The target is a recombinase zinc beta ribbon domain-containing protein from Micromonospora.

Target sequence: MNEDDTGLWLLTDLARCTTCEQYLQPYAAAPCRRFYVCFCHEGLYDAQHLEALVVGFAAAYDRRTATTRPLITYQRWQESTRADLRQHLIRLVEQALVHGPESVELRWTHSGTSVLANQG

Starting nanobody, numbered sequentially along the chain: QVQLQESGGGLVQPGGSLRLSCIASGRTDSIVAVGWFRQVPGKERTFVSGIMFNNDKGYYVNSVKGRFTISRDRAKNTVYLQMNSLKPEDTAVYYCAAILLDTLKKYWGQGTQVTVSS

This is the structural model for those sequences.
Amino acid sequence: MNEDDTGLWLLTDLARCTTCEQYLQPYAAAPCRRFYVCFCHEGLYDAQHLEALVVGFAAAYDRRTATTRPLITYQRWQESTRADLRQHLIRLVEQALVHGPESVELRWTHSGTSVLANQG
Amino acid sequence: QVQLQESGGGLVQPGGSLRLSCIASGRTDSIVAVGWFRQVPGKERTFVSGIMFNNDKGYYVNSVKGRFTISRDRAKNTVYLQMNSLKPEDTAVYYCAAILLDTLKKYWGQGTQVTVSS
Repeated sequence: MNEDDTGLWLLTDLARCTTCEQYLQPYAAAPCRRFYVCFCHEGLYDAQHLEALVVGFAAAYDRRTATTRPLITYQRWQESTRADLRQHLIRLVEQALVHGPESVELRWTHSGTSVLANQG
Repeated sequence: QVQLQESGGGLVQPGGSLRLSCIASGRTDSIVAVGWFRQVPGKERTFVSGIMFNNDKGYYVNSVKGRFTISRDRAKNTVYLQMNSLKPEDTAVYYCAAILLDTLKKYWGQGTQVTVSS
């Protein structure tokens, strides 16, 4: 019963193009194709792919920082509803800087320090 | 599959205005977004402004905010760029590009020259 999650966009107000400096804009093609649009680069980013890339890096970071139970944290990311995933991302990620379809740099919300993970 | 034709460029004095048009023809029903770019000789094309077709919301680089306005006429398949308070640094060849869902590609027009000079 996760069909009500299909309209939720994980990266709204998080993913930003480093070339044109605009937030990537969600675009739904009926009925089941979703894209993030950037006027630069390739123009269209498959939303499922980009979301998976960002979630994967965020889950790995969460696991390495041991802010929660580490192995269960990875499994909880995989089993979360899209709404829960969005909350996890907002908690951990200040911005997802998109350099290209396979190149995202995550800036973390870490309080009092700046921790930058370059991930390719 | 889609052809884009820019028009409306020309020579104008600083502080002047121009309206560029980007007319799309061919298979236009899958256009997701149209962007305007500009290019100075010897440099790469850079983004200026864009419009999303799902909500007609416009986007701008900082250097043109407040001076340029992007809009479209759905019936005419035309995207406009109203350029006000033009400056010499706005001098460039302006290109429109359409992003098409059915091909997952960007298509470019041939460009129109804008020259801002005293």

All structures and binding effects here come from computation, and none has been measured.

Could you tell me whether the L100F mutant gains or loses predicted affinity relative to the starting nanobody?

Prediction: It gains affinity and becomes the template. Leucine and phenylalanine at this CDR3 position both only graze target Leu44, so the contacts do not explain the gain. The ring may help support the loop.

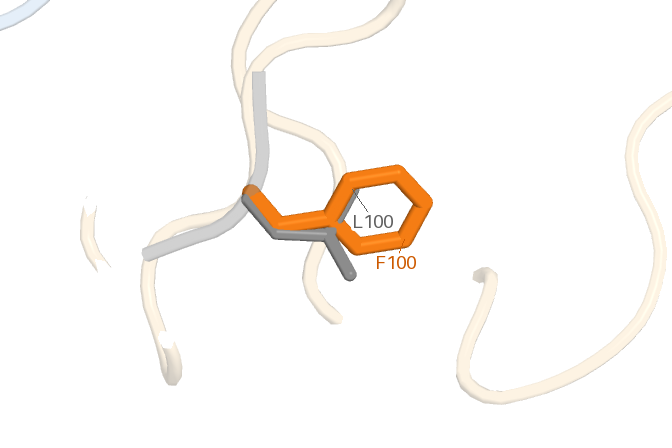
L100F, with no target residue near enough to draw; close-ups show old side chains in gray, new ones in orange and target residues in blue. In every panel, a dashed line is a polar contact in that particular model; the text goes by what most predictions agree on, which may be fewer bonds.

True or false: Y59P, in CDR2, strengthens predicted binding.

Prediction: False; binding gets weaker, and the template stays. Tyrosine hydrogen-bonds to target Gln25 and rests against it and Phe39, whereas proline keeps only Phe39. A new hydrogen bond from binder Lys106 to the backbone of target Cys40 apparently cannot compensate in this background.

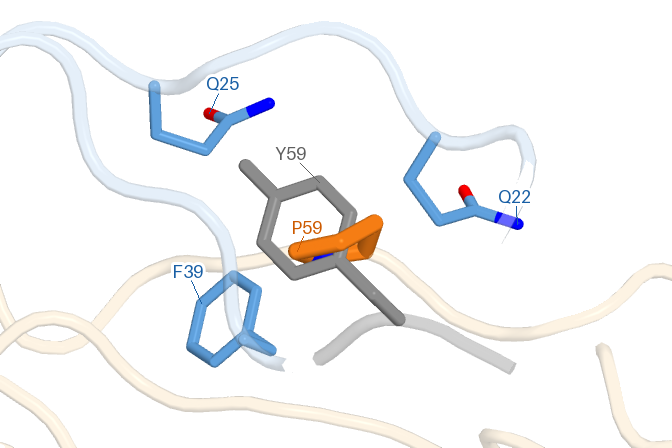
Y59P with target Gln22, Gln25 and Phe39.

Do N54S and L104F together improve predicted recognition of the target?

Prediction: No, recognition worsens, and neither is kept. In CDR2, Asn54 lies against target Tyr27, while the shorter serine finds no steady partner. In CDR3, Phe104 meets target Phe35 and Leu44 just as leucine does. The lost Tyr27 contact is a plausible cause, but the two effects cannot be separated.

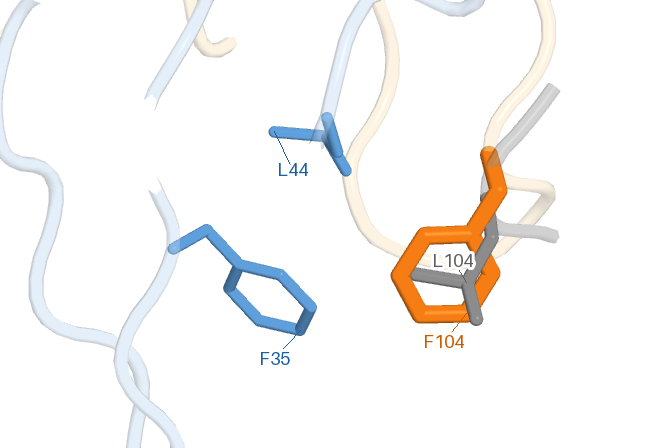
L104F with target Phe35 and Leu44.

Does F100G reduce predicted binding?

Prediction: Yes, it reduces it, so Phe100 stays. Both residues hardly reach the target, but with glycine, binder Val32, Leu101 and Leu104 lose target Val37, Ala29 and Phe35, respectively. This suggests that bulk at position 100 holds neighboring side chains in place.

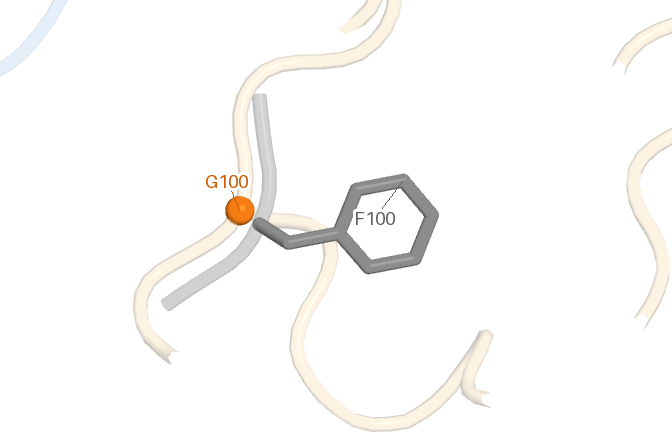
L101's neighbor at position 100 undergoing F100G, with no target residue near enough to draw.

Would the L101R mutant be expected to gain or lose affinity against the template?

Prediction: It loses a great deal and is dropped. Leu101, in CDR3, sits against target Ala29 and Phe35; arginine leaves both for Tyr27. Binder Val32 and Ile99 also lose target Val37 and Gly43. A long, charged side chain probably suits this nonpolar patch poorly.

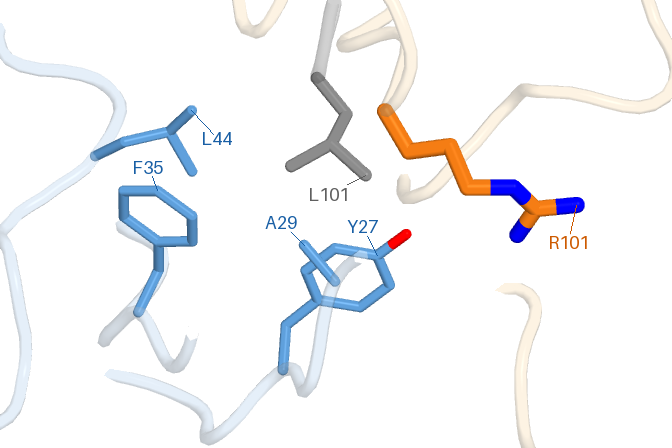
L101R with target Tyr27, Ala29, Phe35 and Leu44.

True or false: combining Y59F, L101A and L104I strengthens predicted binding.

Prediction: False; binding gets much weaker, and the template is unchanged. Phe59 cannot hydrogen-bond to target Gln25, though it keeps the packing and adds Gln22. Ala101 trades target Ala29 and Phe35 for Tyr27, and Ile104 leaves Phe35 and Leu44, only skimming Glu42. Binder Lys106 also loses its hydrogen bond to the target Phe39 backbone. Uncovering Phe35 may be costly, but no substitution is isolated.

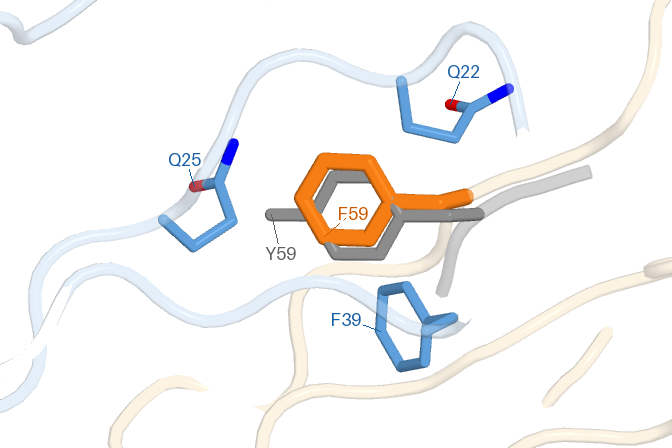
Y59F with target Gln22, Gln25 and Phe39.

Does L104V confer better predicted recognition?

Prediction: No, recognition worsens, and leucine is retained. Like isoleucine, valine gives up target Phe35 and Leu44 and merely brushes Glu42. Binder Ile99 loses target Leu44 too, while gaining Phe39. Side chains that branch next to the backbone seem to lack the reach or shape needed here.

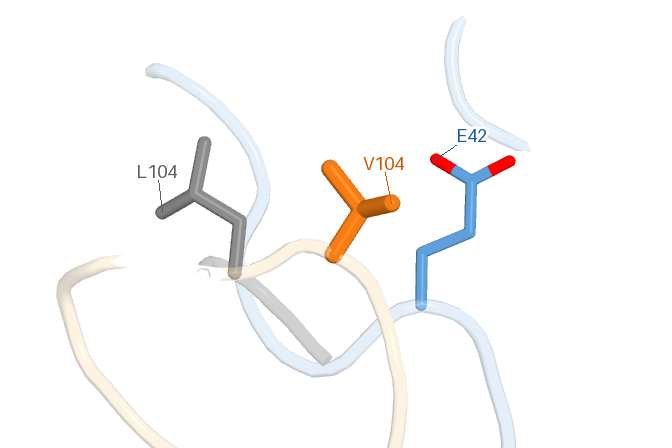
L104V with target Glu42, the old binder laid onto the new pose.

Does pairing G35S with Y59F reduce predicted binding?

Prediction: No, it increases it, and this mutant becomes the template. In CDR1, Ser35 packs against target Phe39, which glycine scarcely reaches. Phe59 still covers target Gln25 and Phe39 without tyrosine's hydrogen bond, so that bond appears dispensable. Binder Asn54 gains a hydrogen bond to the target Pro26 backbone. The credit belongs to the pair.

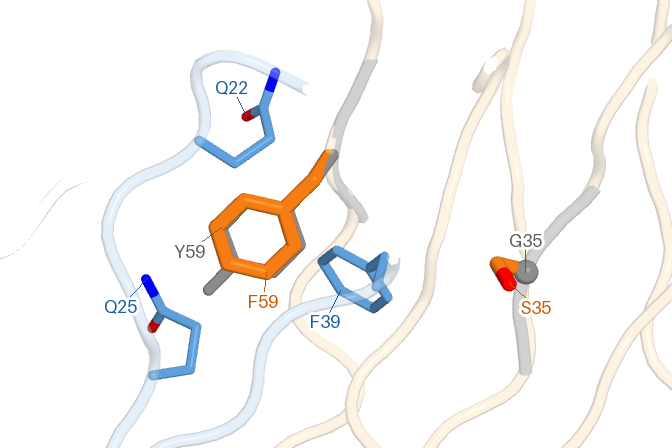
Y59F and G35S with target Gln22, Gln25 and Phe39.

Please tell me whether a mutant carrying F59P, L101I and K106G gains or loses predicted affinity.

Prediction: It gains affinity, and all three enter the template. Pro59 gives up target Gln25 but keeps Phe39. Ile101 holds target Phe35 and exchanges Ala29 for Leu44. In CDR3, Lys106's hydrogen bond to the target Phe39 backbone gives way to a backbone-to-backbone bond between Gly106 and target His41.

Binder Ser35 now hydrogen-bonds to the target Phe39 backbone, and binder Ile99 reaches target Val37, although Asn54's bond to target Pro26 disappears. Since Pro59 alone is unfavorable in the earlier background, its companions may offset its cost or change its setting.

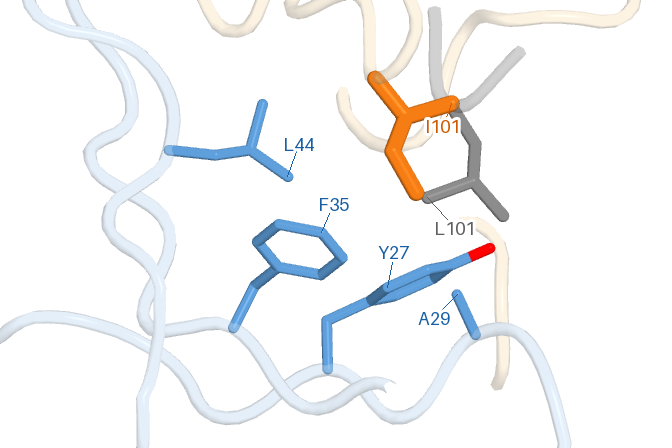
L101I with target Tyr27, Ala29, Phe35 and Leu44.

True or false: A33I with I99V strengthens predicted binding.

Prediction: False; binding gets far weaker, and both are discarded. In CDR1, Ile33 adds target Val37 to alanine's Phe39 contact. In CDR3, Ile99 spans target Val37, Phe39, Cys40, Gly43 and Leu44, while valine meets only His41. Binder Ser35 also stops packing against target Phe39. Shortening position 99, crowding position 33, or both may disturb the center of the interface.

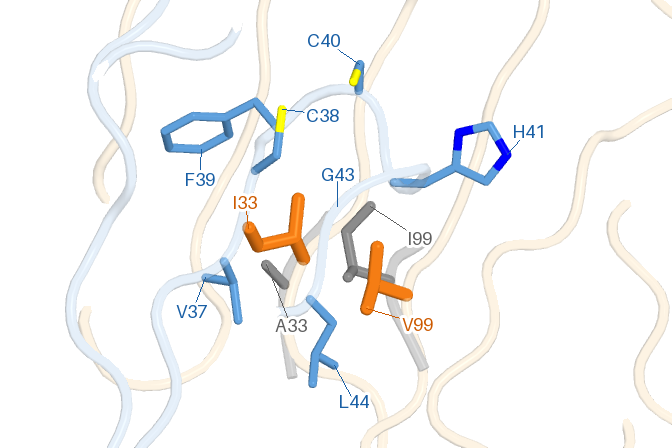
I99V and A33I with target Val37, Cys38, Phe39, Cys40, His41, Gly43 and Leu44.

Does V32F, in CDR1, improve predicted recognition?

Prediction: No, recognition is much worse, so valine stays. Val32 nestles among target Tyr27, Val37 and Leu44. The mutant cannot be placed reliably on the target, leaving its contacts unknown, but the ring is plausibly too large for this space.

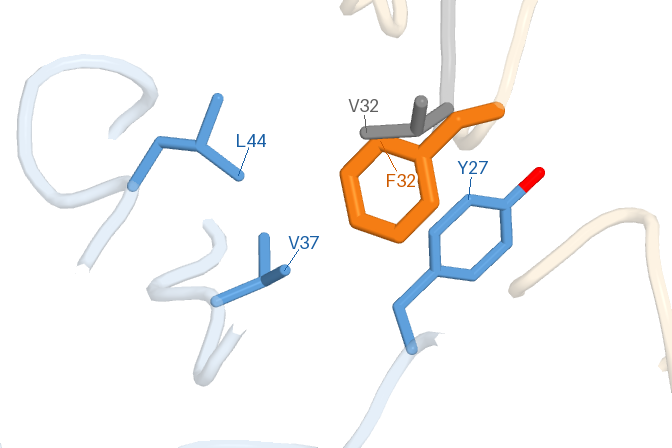
V32F with target Tyr27, Val37 and Leu44.

Does S35G reduce predicted binding?

Prediction: No, binding roughly holds, and the template keeps serine. Glycine gives up the packing and hydrogen bond with target Phe39, and binder Val32 and Ile99 both lose target Val37. The contacts do not explain why this costs so little, but Ser35 seems optional in this background.

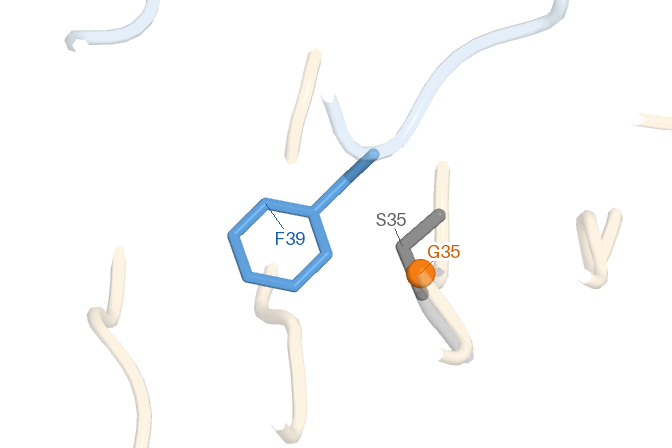
S35G with target Phe39.

With A33T, M52V and P59A together, is affinity expected to rise or fall?

Prediction: It falls sharply, and the template stands. Thr33 and Ala59 keep their predecessors' contact with target Phe39. In CDR2, Met52 stretches across target Gln25, Tyr27, Val37 and Phe39, whereas valine misses Tyr27 and Val37. Binder Ile99 also loses target Val37, Phe39 and Cys40. Methionine's flexible length may matter, though the blame cannot be divided.

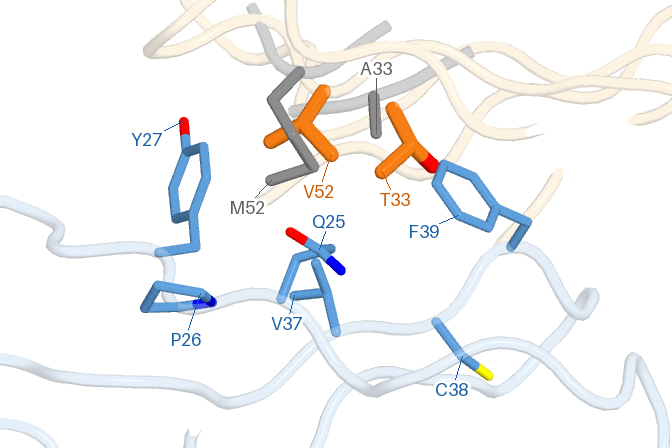
M52V and A33T with target Gln25, Pro26, Tyr27, Val37, Cys38 and Phe39.

True or false: the CDR3 substitutions L104H, K105F and G106M strengthen predicted binding.

Prediction: False; binding weakens greatly, and none is carried forward. His104 loses leucine's packing with target Phe35 and Leu44 and its backbone bond to Leu44. Lys105 only skirts target residues 41 to 44, and phenylalanine makes no lasting contact. Met106 touches target Cys40 but lacks glycine's backbone bond to His41. Together they seem to peel this stretch of loop off the target.

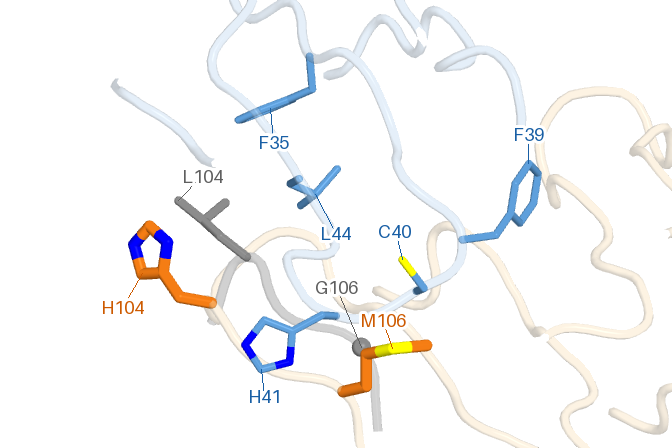
L104H and G106M with target Phe35, Phe39, Cys40, His41 and Leu44.

Do N54S, I99T and I101L confer improved predicted recognition?

Prediction: No, recognition worsens greatly, and the template is retained. Ser54 loses asparagine's hydrogen bond to target Asp4 and its contact with Tyr27. Thr99 hydrogen-bonds to target His41 but keeps only Leu44 of isoleucine's packing partners. Leu101 meets target Tyr27, Ala29 and Phe35 while leaving Leu44, and the binder shifts position. The new polar bonds probably cannot replace the lost nonpolar packing, though no single substitution is isolated.

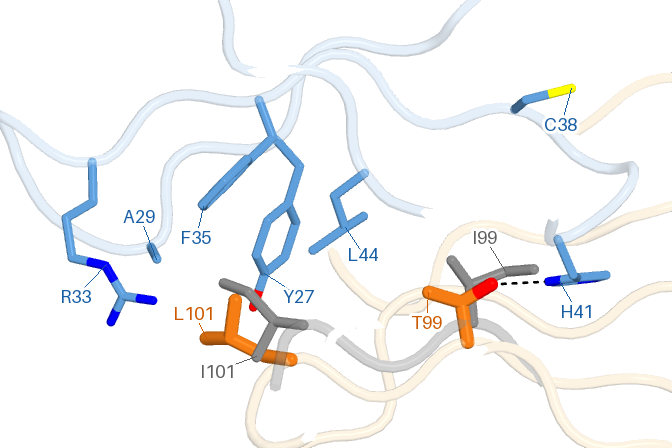
I99T and I101L with target Tyr27, Ala29, Arg33, Phe35, Cys38, His41 and Leu44.

Do P59A and G106N reduce predicted binding?

Prediction: Yes, they reduce it, and neither is adopted. Ala59 keeps target Phe39 and adds Gln22. Asn106 packs against and hydrogen-bonds to target His41, replacing glycine's backbone-to-backbone bond. Meanwhile binder Ala33 and Ser35 stop packing against target Phe39, hinting that the pair loosens the central fit.

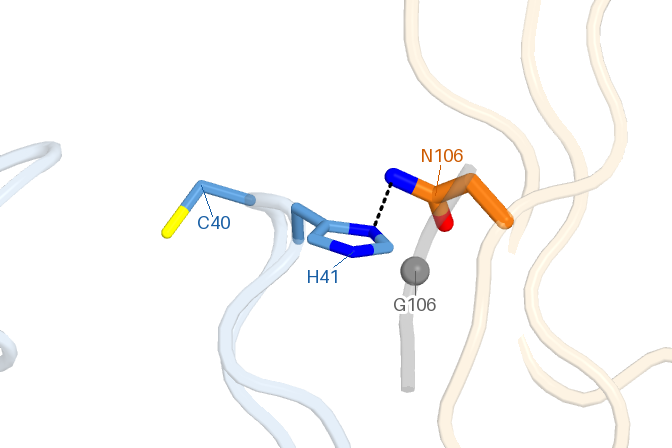
G106N with target Cys40 and His41.

The best design overall carries G35S, Y59P, L100F, L101I and K106G. It is predicted to bind far better than the starting nanobody, with a confidently modelled interface.

Final sequence: QVQLQESGGGLVQPGGSLRLSCIASGRTDSIVAVSWFRQVPGKERTFVSGIMFNNDKGPYVNSVKGRFTISRDRAKNTVYLQMNSLKPEDTAVYYCAAIFIDTLKGYWGQGTQVTVSS

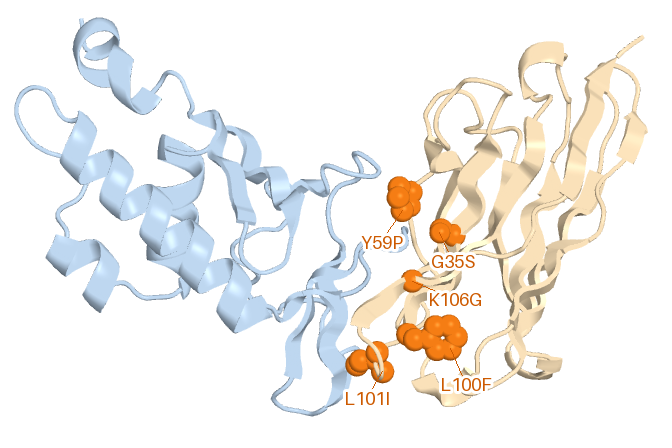
The whole final complex, with the target in pale blue, the binder in pale orange and side chains that differ from the start as orange spheres.

For this target, the predictions favor closely fitted nonpolar side chains over its Tyr27, Phe35, Val37, Phe39 and Leu44. On the binder, that means a compact valine at 32, a small alanine at 33, a long methionine at 52, isoleucines at 99 and 101, and leucine at 104. Framework Phe37 and Phe47 help surround target Phe39, and binder Phe100 seems to contribute indirectly.

The favored design adds hydrogen bonds from binder Asn54 to target Asp4, from the Leu104 backbone to target Leu44, and from Gly106 and framework Trp108 to target His41. Binder position 35 accepts serine or glycine, while the choice at 59 appears to depend on the other substitutions.

The predictions argue most directly against phenylalanine at binder position 32, glycine at 100, arginine at 101 and valine at 104. Enlarging 33, shortening 52, 54 or 99, and replacing Gly106 also look unfavorable, although that evidence comes only from combined substitutions.